# Interface mutations in an antibody Fv designed against an Akkermansiaceae protein

The target is a Verrucomicrobia/Planctomycetes-restricted protein from Akkermansiaceae, or possibly one domain of it, with the sequence: MEFANCFEDGVELACRKDPRFKADAYDFLRKAMDVATERYACSRSNKHLSAEELYIGCCAHALEEYGPLAKLVLQSWGVRSSEDVGCLVYNLIEVGIFGKQKGDSQDEFAGLPSMEKILDEPYCPEEQDGCRAQG

The starting Fv has the sequence: VH: EVQLLESGGGLVQPGGSLRLSCAASGLTSLLYIDTWVRQAPGKGLEWVSGIDQFLGKTYYADSVKGRFTISRDNSKNTLYLQMNSLRAEDTAVYYCAKQSLLFLEFEYWGQGTLVTVSS VL: DIQMTQSPSSLSASVGDRVTITCRSSQGIKNNLAWYQQKPEKAPQSLIYATSKLKSGVPSRFSGSGSGTDFTLTISNLQPEDFATYYCQQGRDIPATFGGGTKVEIK

Predicted structure:
Amino acid sequence: MEFANCFEDGVELACRKDPRFKADAYDFLRKAMDVATERYACSRSNKHLSAEELYIGCCAHALEEYGPLAKLVLQSWGVRSSEDVGCLVYNLIEVGIFGKQKGDSQDEFAGLPSMEKILDEPYCPEEQDGCRAQG
Amino acid sequence: EVQLLESGGGLVQPGGSLRLSCAASGLTSLLYIDTWVRQAPGKGLEWVSGIDQFLGKTYYADSVKGRFTISRDNSKNTLYLQMNSLRAEDTAVYYCAKQSLLFLEFEYWGQGTLVTVSS
Amino acid sequence: DIQMTQSPSSLSASVGDRVTITCRSSQGIKNNLAWYQQKPEKAPQSLIYATSKLKSGVPSRFSGSGSGTDFTLTISNLQPEDFATYYCQQGRDIPATFGGGTKVEIK
Repeated sequence: MEFANCFEDGVELACRKDPRFKADAYDFLRKAMDVATERYACSRSNKHLSAEELYIGCCAHALEEYGPLAKLVLQSWGVRSSEDVGCLVYNLIEVGIFGKQKGDSQDEFAGLPSMEKILDEPYCPEEQDGCRAQG
Repeated sequence: EVQLLESGGGLVQPGGSLRLSCAASGLTSLLYIDTWVRQAPGKGLEWVSGIDQFLGKTYYADSVKGRFTISRDNSKNTLYLQMNSLRAEDTAVYYCAKQSLLFLEFEYWGQGTLVTVSS
Repeated sequence: DIQMTQSPSSLSASVGDRVTITCRSSQGIKNNLAWYQQKPEKAPQSLIYATSKLKSGVPSRFSGSGSGTDFTLTISNLQPEDFATYYCQQGRDIPATFGGGTKVEIK
């Protein structure tokens, strides 16, 4: 059986099917979806997030949690791009954890602003003597 | 180097209309919400309206919904606020500001333009 | 909407003092809190974002702390240019909301 009954089992199955991503990436995605939902969807009757909304939520959550190390932390889990976020979402759809709405496509995560640029931009050219406070 | 310059404020009678403009320069990122924040004389800051360039969504405070319309002209890098059916309680200094999409703080502010609604 | 409550609404202090301003949100906002300084007849200026991160050019005598619903701005060694009104702002939800402000006056 390739369907899961709870999030933790779904993540385990997703990791077996797609070894690019660690379990930590999916835990991160779940928290990032909460951030995006609170920000963009909480007042809507339809709680569906667009790819753009989820992606900005991911970047904001990463910066909030990991600061200047956000890019490196996500990369350690296999997440380097908006397309990788899309892969995480669709891996969880495949195992039955997330639902898909009519008209949704994984391609919606293509062509979004560079994750590297977004995660580096707040800290670029800060002159601070060897200290990076976030990690 | 980022500059925001408001214009279009003035004296207007209740029920009248006014259009505010905010010309931006020095900022090329689309990771901001373009925002109007107002301050009545002697009072605090009140968020009025925002437009999210990345998502193309608009937001309004309940106190102005249906009367005010926010818009942008991307070719001029200019933000607008069309204010209709103005009331005395709309009297304020109106600031344009850039709100970060990532941290949601207001990173850049204009100098403000005064709108006075008085008979 | 998330309501922001600042206290005190005003305070008097002398140059050199340490002052503390508090801000409370009506629901959890994690670390999504910013602080602004506004001098008379001027636009607000960013001081702090993400609760404790100082904007470039802001003196280190300004510091922010807190999490969840309770937040604090501290000004150590108050200087003449620090007499101003301070606002907190939640950056958790859109639209953002501001506290009512705290006026810091010379004693």

Binder residues are labelled HC (heavy chain) or LC (light chain) and are numbered sequentially along each chain, without an antibody numbering scheme. All structures and mutational effects described here come from computation, and none has been measured in the laboratory.

The site is largely helical and mixes nonpolar with charged side chains. In the starting model, the heavy chain covers the nonpolar part: HC F54 lies against target E52, I56 and P113, HC L102 against target L63 and I118, HC F103 against target L63 and P122, and HC L31 against target I118. HC L55 rests on target Y40, E52 and E53, while HC K57 forms a salt bridge with target E53. Target R39 meets HC L101, HC L104 and LC I94. The light chain also reaches acidic residues, with LC N31 touching target E64 and LC R92 pairing with target E38.

Each variant is compared with the parent sequence, meaning the best design at that point.

## CDR-H2, CDR-H3 and the light-chain loops near target E38

HC F54L+K57S+F103Y gives a predicted loss, and the starting design remains the parent sequence. The mutations remove the ring that covers target I56 and P113, take away the charge paired with target E53, and add a hydroxyl beside target L63 and P122. Serine would also relieve the like-charge approach of HC K57 to target R44, but any such benefit appears insufficient. The variant cannot be placed reliably on the target, and the loss cannot be assigned to a single mutation.

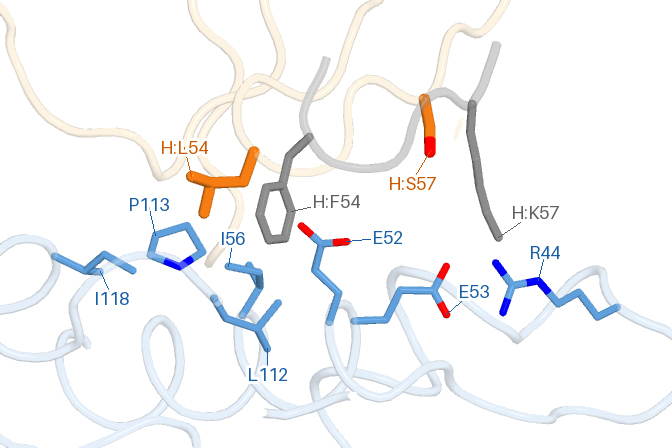
HC F54L and HC K57S are shown with target residues including R44, E53, I56 and P113, with old side chains in gray, new ones in orange and the target's in blue. Here and below, any dashes link polar atoms that lie close in one sampled model; the text goes by what most predictions agree on, which may be fewer bonds.

LC R92L also produces a predicted loss and is discarded. Leucine cannot keep the arginine's salt bridge to target E38, and no dependable binding mode emerges. A plausible inference is that this parent sequence relies on LC R92 to supply a positive partner for that glutamate.

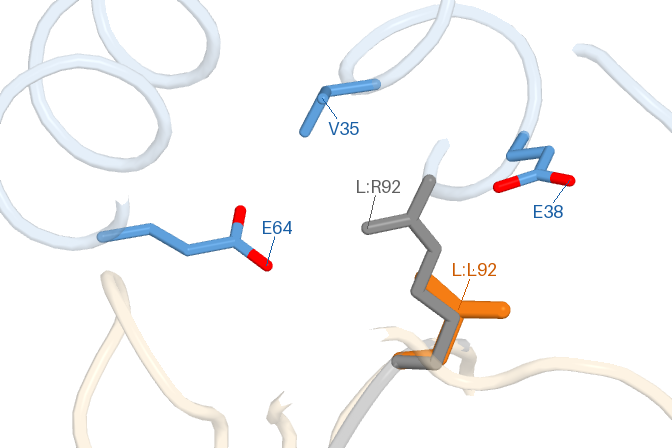
LC R92L is laid onto the parent pose, with target V35, E38 and E64.

With LC K30R, the result is a large predicted gain. The lysine only grazes target V35 and E64, whereas the arginine forms salt bridges with target E38 and E64. Its longer reach and broad guanidinium group probably allow it to span the carboxylates. The Fv also repositions, so that HC S29 gains a hydrogen bond to target E121 and LC R92 gives up its salt bridge to target E38. This variant becomes the parent sequence.

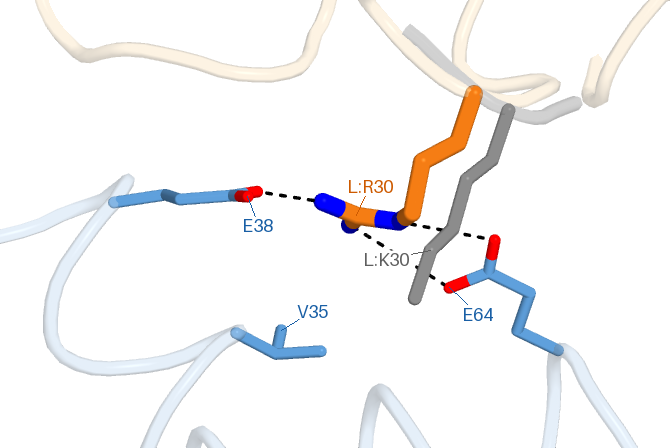
LC K30R is shown with target V35, E38 and E64.

## CDR-H2 and CDR-H3 around target I56

HC L101H leads to a large predicted loss and is not retained. In the parent sequence, the leucine lies against target I56 and takes part in a backbone hydrogen bond with target R39. Histidine is more polar and differently shaped, so it may suit the isoleucine poorly and disturb the loop backbone. The variant's placement is too uncertain to confirm this.

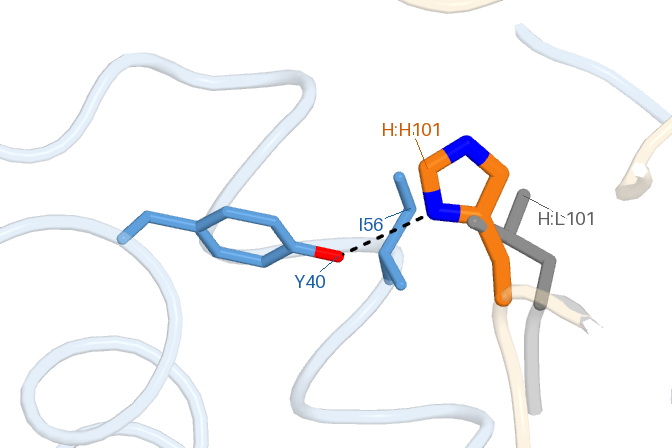
HC L101H is shown with target Y40 and I56.

For HC F54K+F103L+L104G, the predicted loss is again large, and the parent sequence stands. Lysine puts a charge where a ring meets target E52, I56 and P113, leucine offers less surface to target L63 and P122, and glycine removes the side chain resting on target R39. No reliable complex is obtained. Reduced nonpolar packing is a reasonable explanation for the set, although the individual contributions are unresolved.

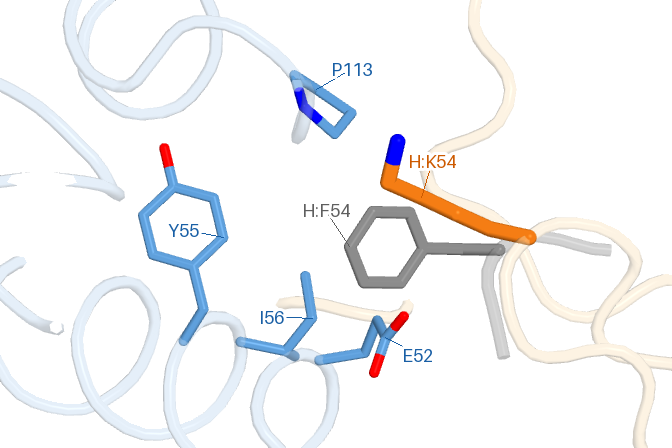
HC F54K is laid onto the parent pose, with target E52, Y55, I56 and P113.

HC G56K leaves the prediction essentially unchanged. Neither glycine nor lysine makes a persistent contact with the target, which probably explains why the added charge is tolerated. Elsewhere, LC I94 picks up a contact with target Y40, without evident benefit. The parent sequence is kept.

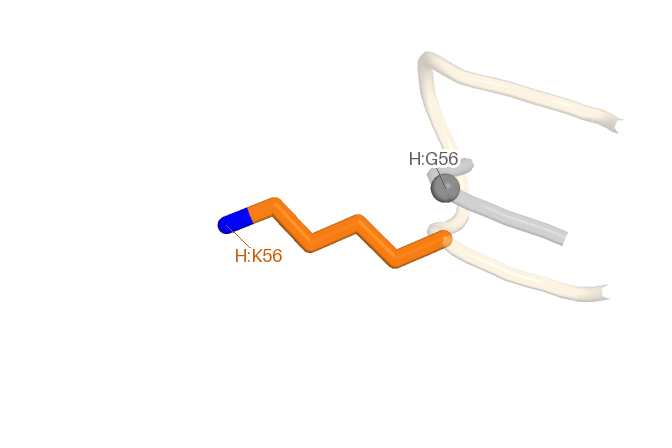
HC G56K is shown, with no target residue near enough to be drawn.

## CDR-L3 and the loops around it

Combining HC F103Y with LC R92L+I94M brings a large predicted loss. In the parent sequence, HC F103 covers target L63 and P122, LC R92 leans on target E38, and LC I94 touches target R39. The added hydroxyl, the lost charge or the more flexible methionine could each unsettle these contacts, but the variant yields no trustworthy pose from which to judge. The combination is dropped.

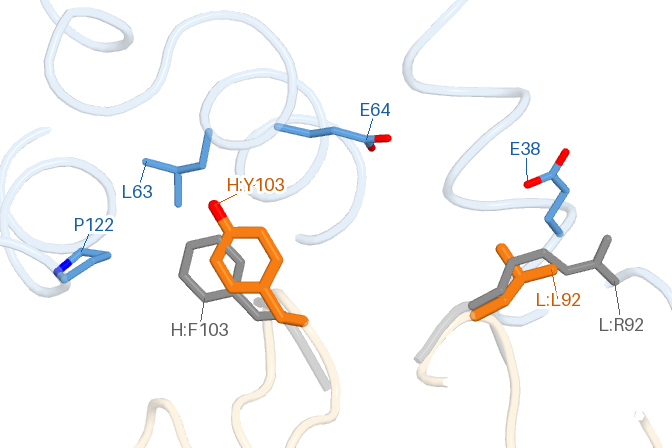
HC F103Y and LC R92L are laid onto the parent pose, with target E38, L63, E64 and P122.

LC G91A gives a predicted gain and enters the parent sequence. The position has no stable target contact before or after, so direct contacts do not explain the result. Elsewhere, HC L31 meets target E121 and LC I94 meets target Y40, while LC N31 leaves target E64. Alanine permits fewer backbone conformations than glycine and may steady CDR-L3.

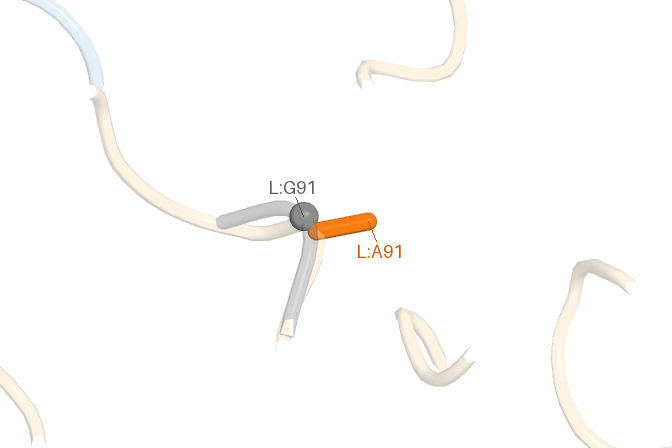
LC G91A is shown, with no target residue within drawing distance.

HC L31Y+L104Y together with LC R30K results in a large predicted loss and is set aside. Bulkier tyrosines replace HC L31, beside target I118 and E121, and HC L104, beside target R39. The light-chain reversion removes the arginine that bridges target E38 and E64. The earlier comparison of lysine with arginine suggests that the reversion contributes, but without a credible model of the complex, or separate tests, the tyrosines' role is unknown.

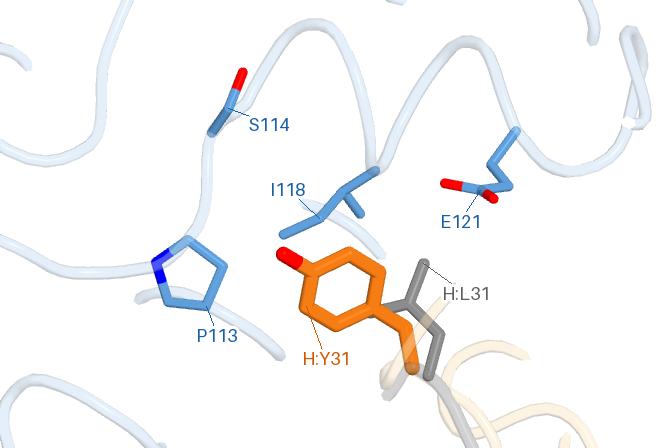
HC L31Y is shown with target P113, S114, I118 and E121.

LC P95F yields a predicted gain and is carried forward. The proline has no lasting target contact, whereas phenylalanine reaches target C42 and S43. The Fv shifts, bringing HC L102 against target A60 and separating HC L31 from target E121. The benefit may come from surface buried by the ring, from releasing proline's constraint on the backbone, or from the adjusted pose.

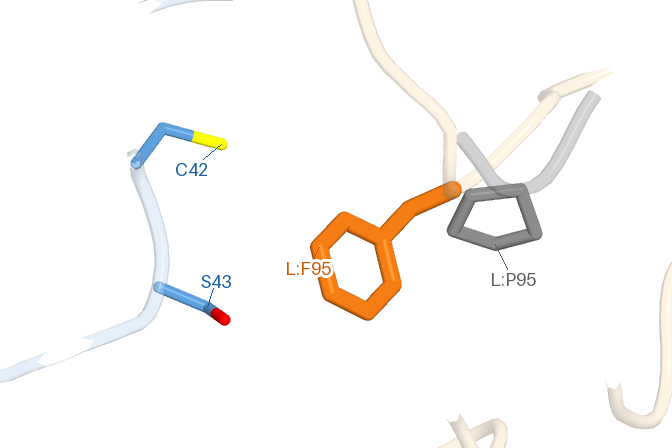
LC P95F is shown with target C42 and S43.

## The heavy-chain loops and the light-chain edge

HC T28M is neutral in the prediction, and the parent sequence keeps its threonine. Neither side chain engages the target consistently, so the extra nonpolar surface in this part of CDR-H1 appears to have nothing to cover.

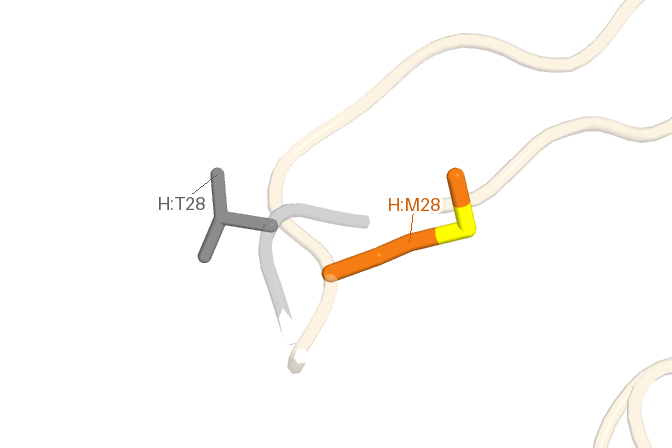
HC T28M is shown with the parent binder laid onto the new pose and no target residue close enough to be drawn.

HC G56K+S100H combined with LC R92L produces a predicted gain and becomes the parent sequence. HC H100 forms a hydrogen bond with target E121, where serine had no regular contact. LC L92 settles against target E38, whereas the arginine by now only brushes target E38 and R39. HC K56 still lacks a steady partner. Further contacts appear between HC L31 and target E121 and between HC F54 and target Y55, and the framework residue LC D1 forms a salt bridge with target R44.

The histidine is a plausible contributor, since its ring can donate a hydrogen bond from farther away than serine, but no variant isolates it. LC R92L, unfavorable in the starting design, may be acceptable here because LC R30 now pairs with target E38.

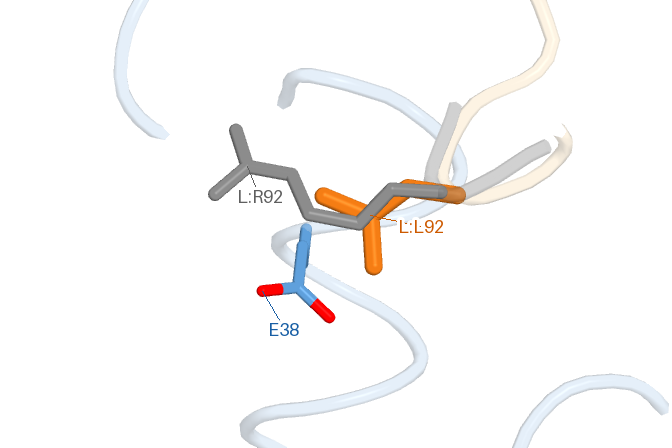
LC R92L is shown with target E38.

LC D93T makes no appreciable predicted difference and is not adopted. Aspartate lies against target R39, while threonine only skims target E38, R39 and C42. The pose moves, breaking the salt bridge from LC D1 to target R44 and the contact of LC F95 with target A41. These particular interactions therefore seem dispensable.

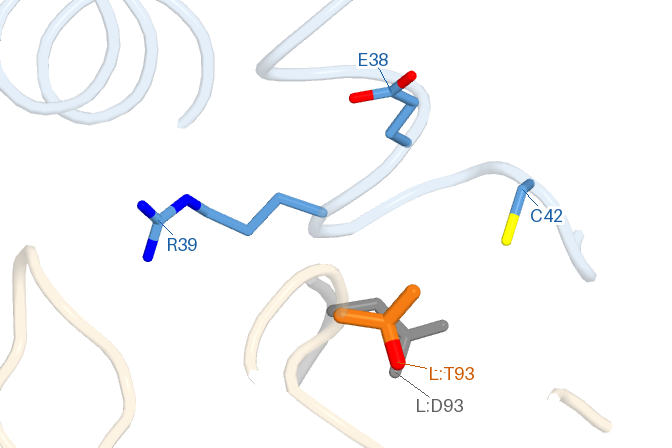
LC D93T is shown with target E38, R39 and C42.

HC L55Y causes a large predicted loss, so the leucine stays. Leucine fits against target Y40, E52 and E53; tyrosine keeps only target E52 of these and reaches target L112 instead. As the Fv moves, the adjacent HC F54 loses contact with target Y55 and I56. The larger ring probably fails to fit the leucine's space and displaces its neighbor as well.

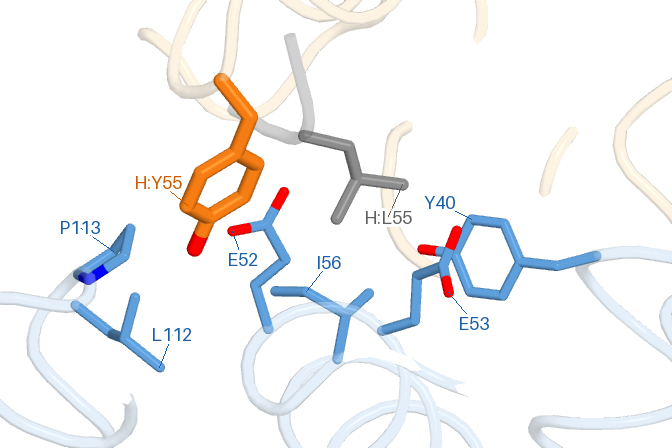
HC L55Y is shown with target Y40, E52, E53, I56, L112 and P113.

## The interface as a whole

The best design carries HC G56K+S100H and LC K30R+G91A+R92L+P95F. It shows a large predicted gain over the starting Fv, and its interface is modelled with confidence.

Its sequence is: VH: EVQLLESGGGLVQPGGSLRLSCAASGLTSLLYIDTWVRQAPGKGLEWVSGIDQFLKKTYYADSVKGRFTISRDNSKNTLYLQMNSLRAEDTAVYYCAKQHLLFLEFEYWGQGTLVTVSS VL: DIQMTQSPSSLSASVGDRVTITCRSSQGIRNNLAWYQQKPEKAPQSLIYATSKLKSGVPSRFSGSGSGTDFTLTISNLQPEDFATYYCQQALDIFATFGGGTKVEIK

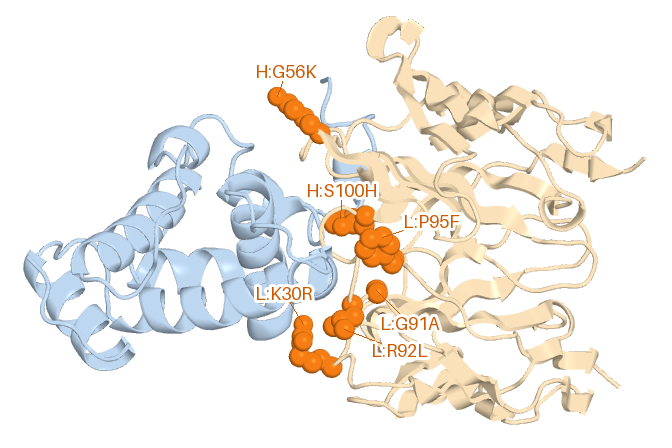
The whole final complex is shown with the target in pale blue, the binder in pale orange and the side chains that differ from the start as orange spheres.

The predictions favor a nonpolar heavy-chain surface closely fitted to the target's helices and adjoining loops. HC F54 covers target Y55, I56 and P113, HC L55 sits against target Y40, E52 and E53, and HC L101, L102 and F103 together cover target I56, C59, A60, L63, I118 and P122. Target R39 is held by backbone hydrogen bonds involving HC L101, HC L102 and LC I94, with HC L104 alongside, so loop shape probably matters as well as side-chain chemistry.

Around this surface, the models favor positive or hydrogen-bonding partners for the target's glutamates. The clearest case is LC R30, which bridges target E38 and E64 and far outperforms lysine. HC K57 at target E53 and HC H100 at target E121 fit the same pattern, though neither is tested alone and HC K57 also lies near the like-charged target K47. In CDR-L3, alanine is preferred to glycine at LC 91, and phenylalanine to proline at LC 95, where the ring finally rests on target A41.

The predictions argue against histidine at HC 101, tyrosine at HC 55, changing several fitted nonpolar residues at once, and leaving target E38 without a positive partner. Longer side chains at HC 28 and HC 56, which stay out of steady contact, offer no predicted benefit by themselves.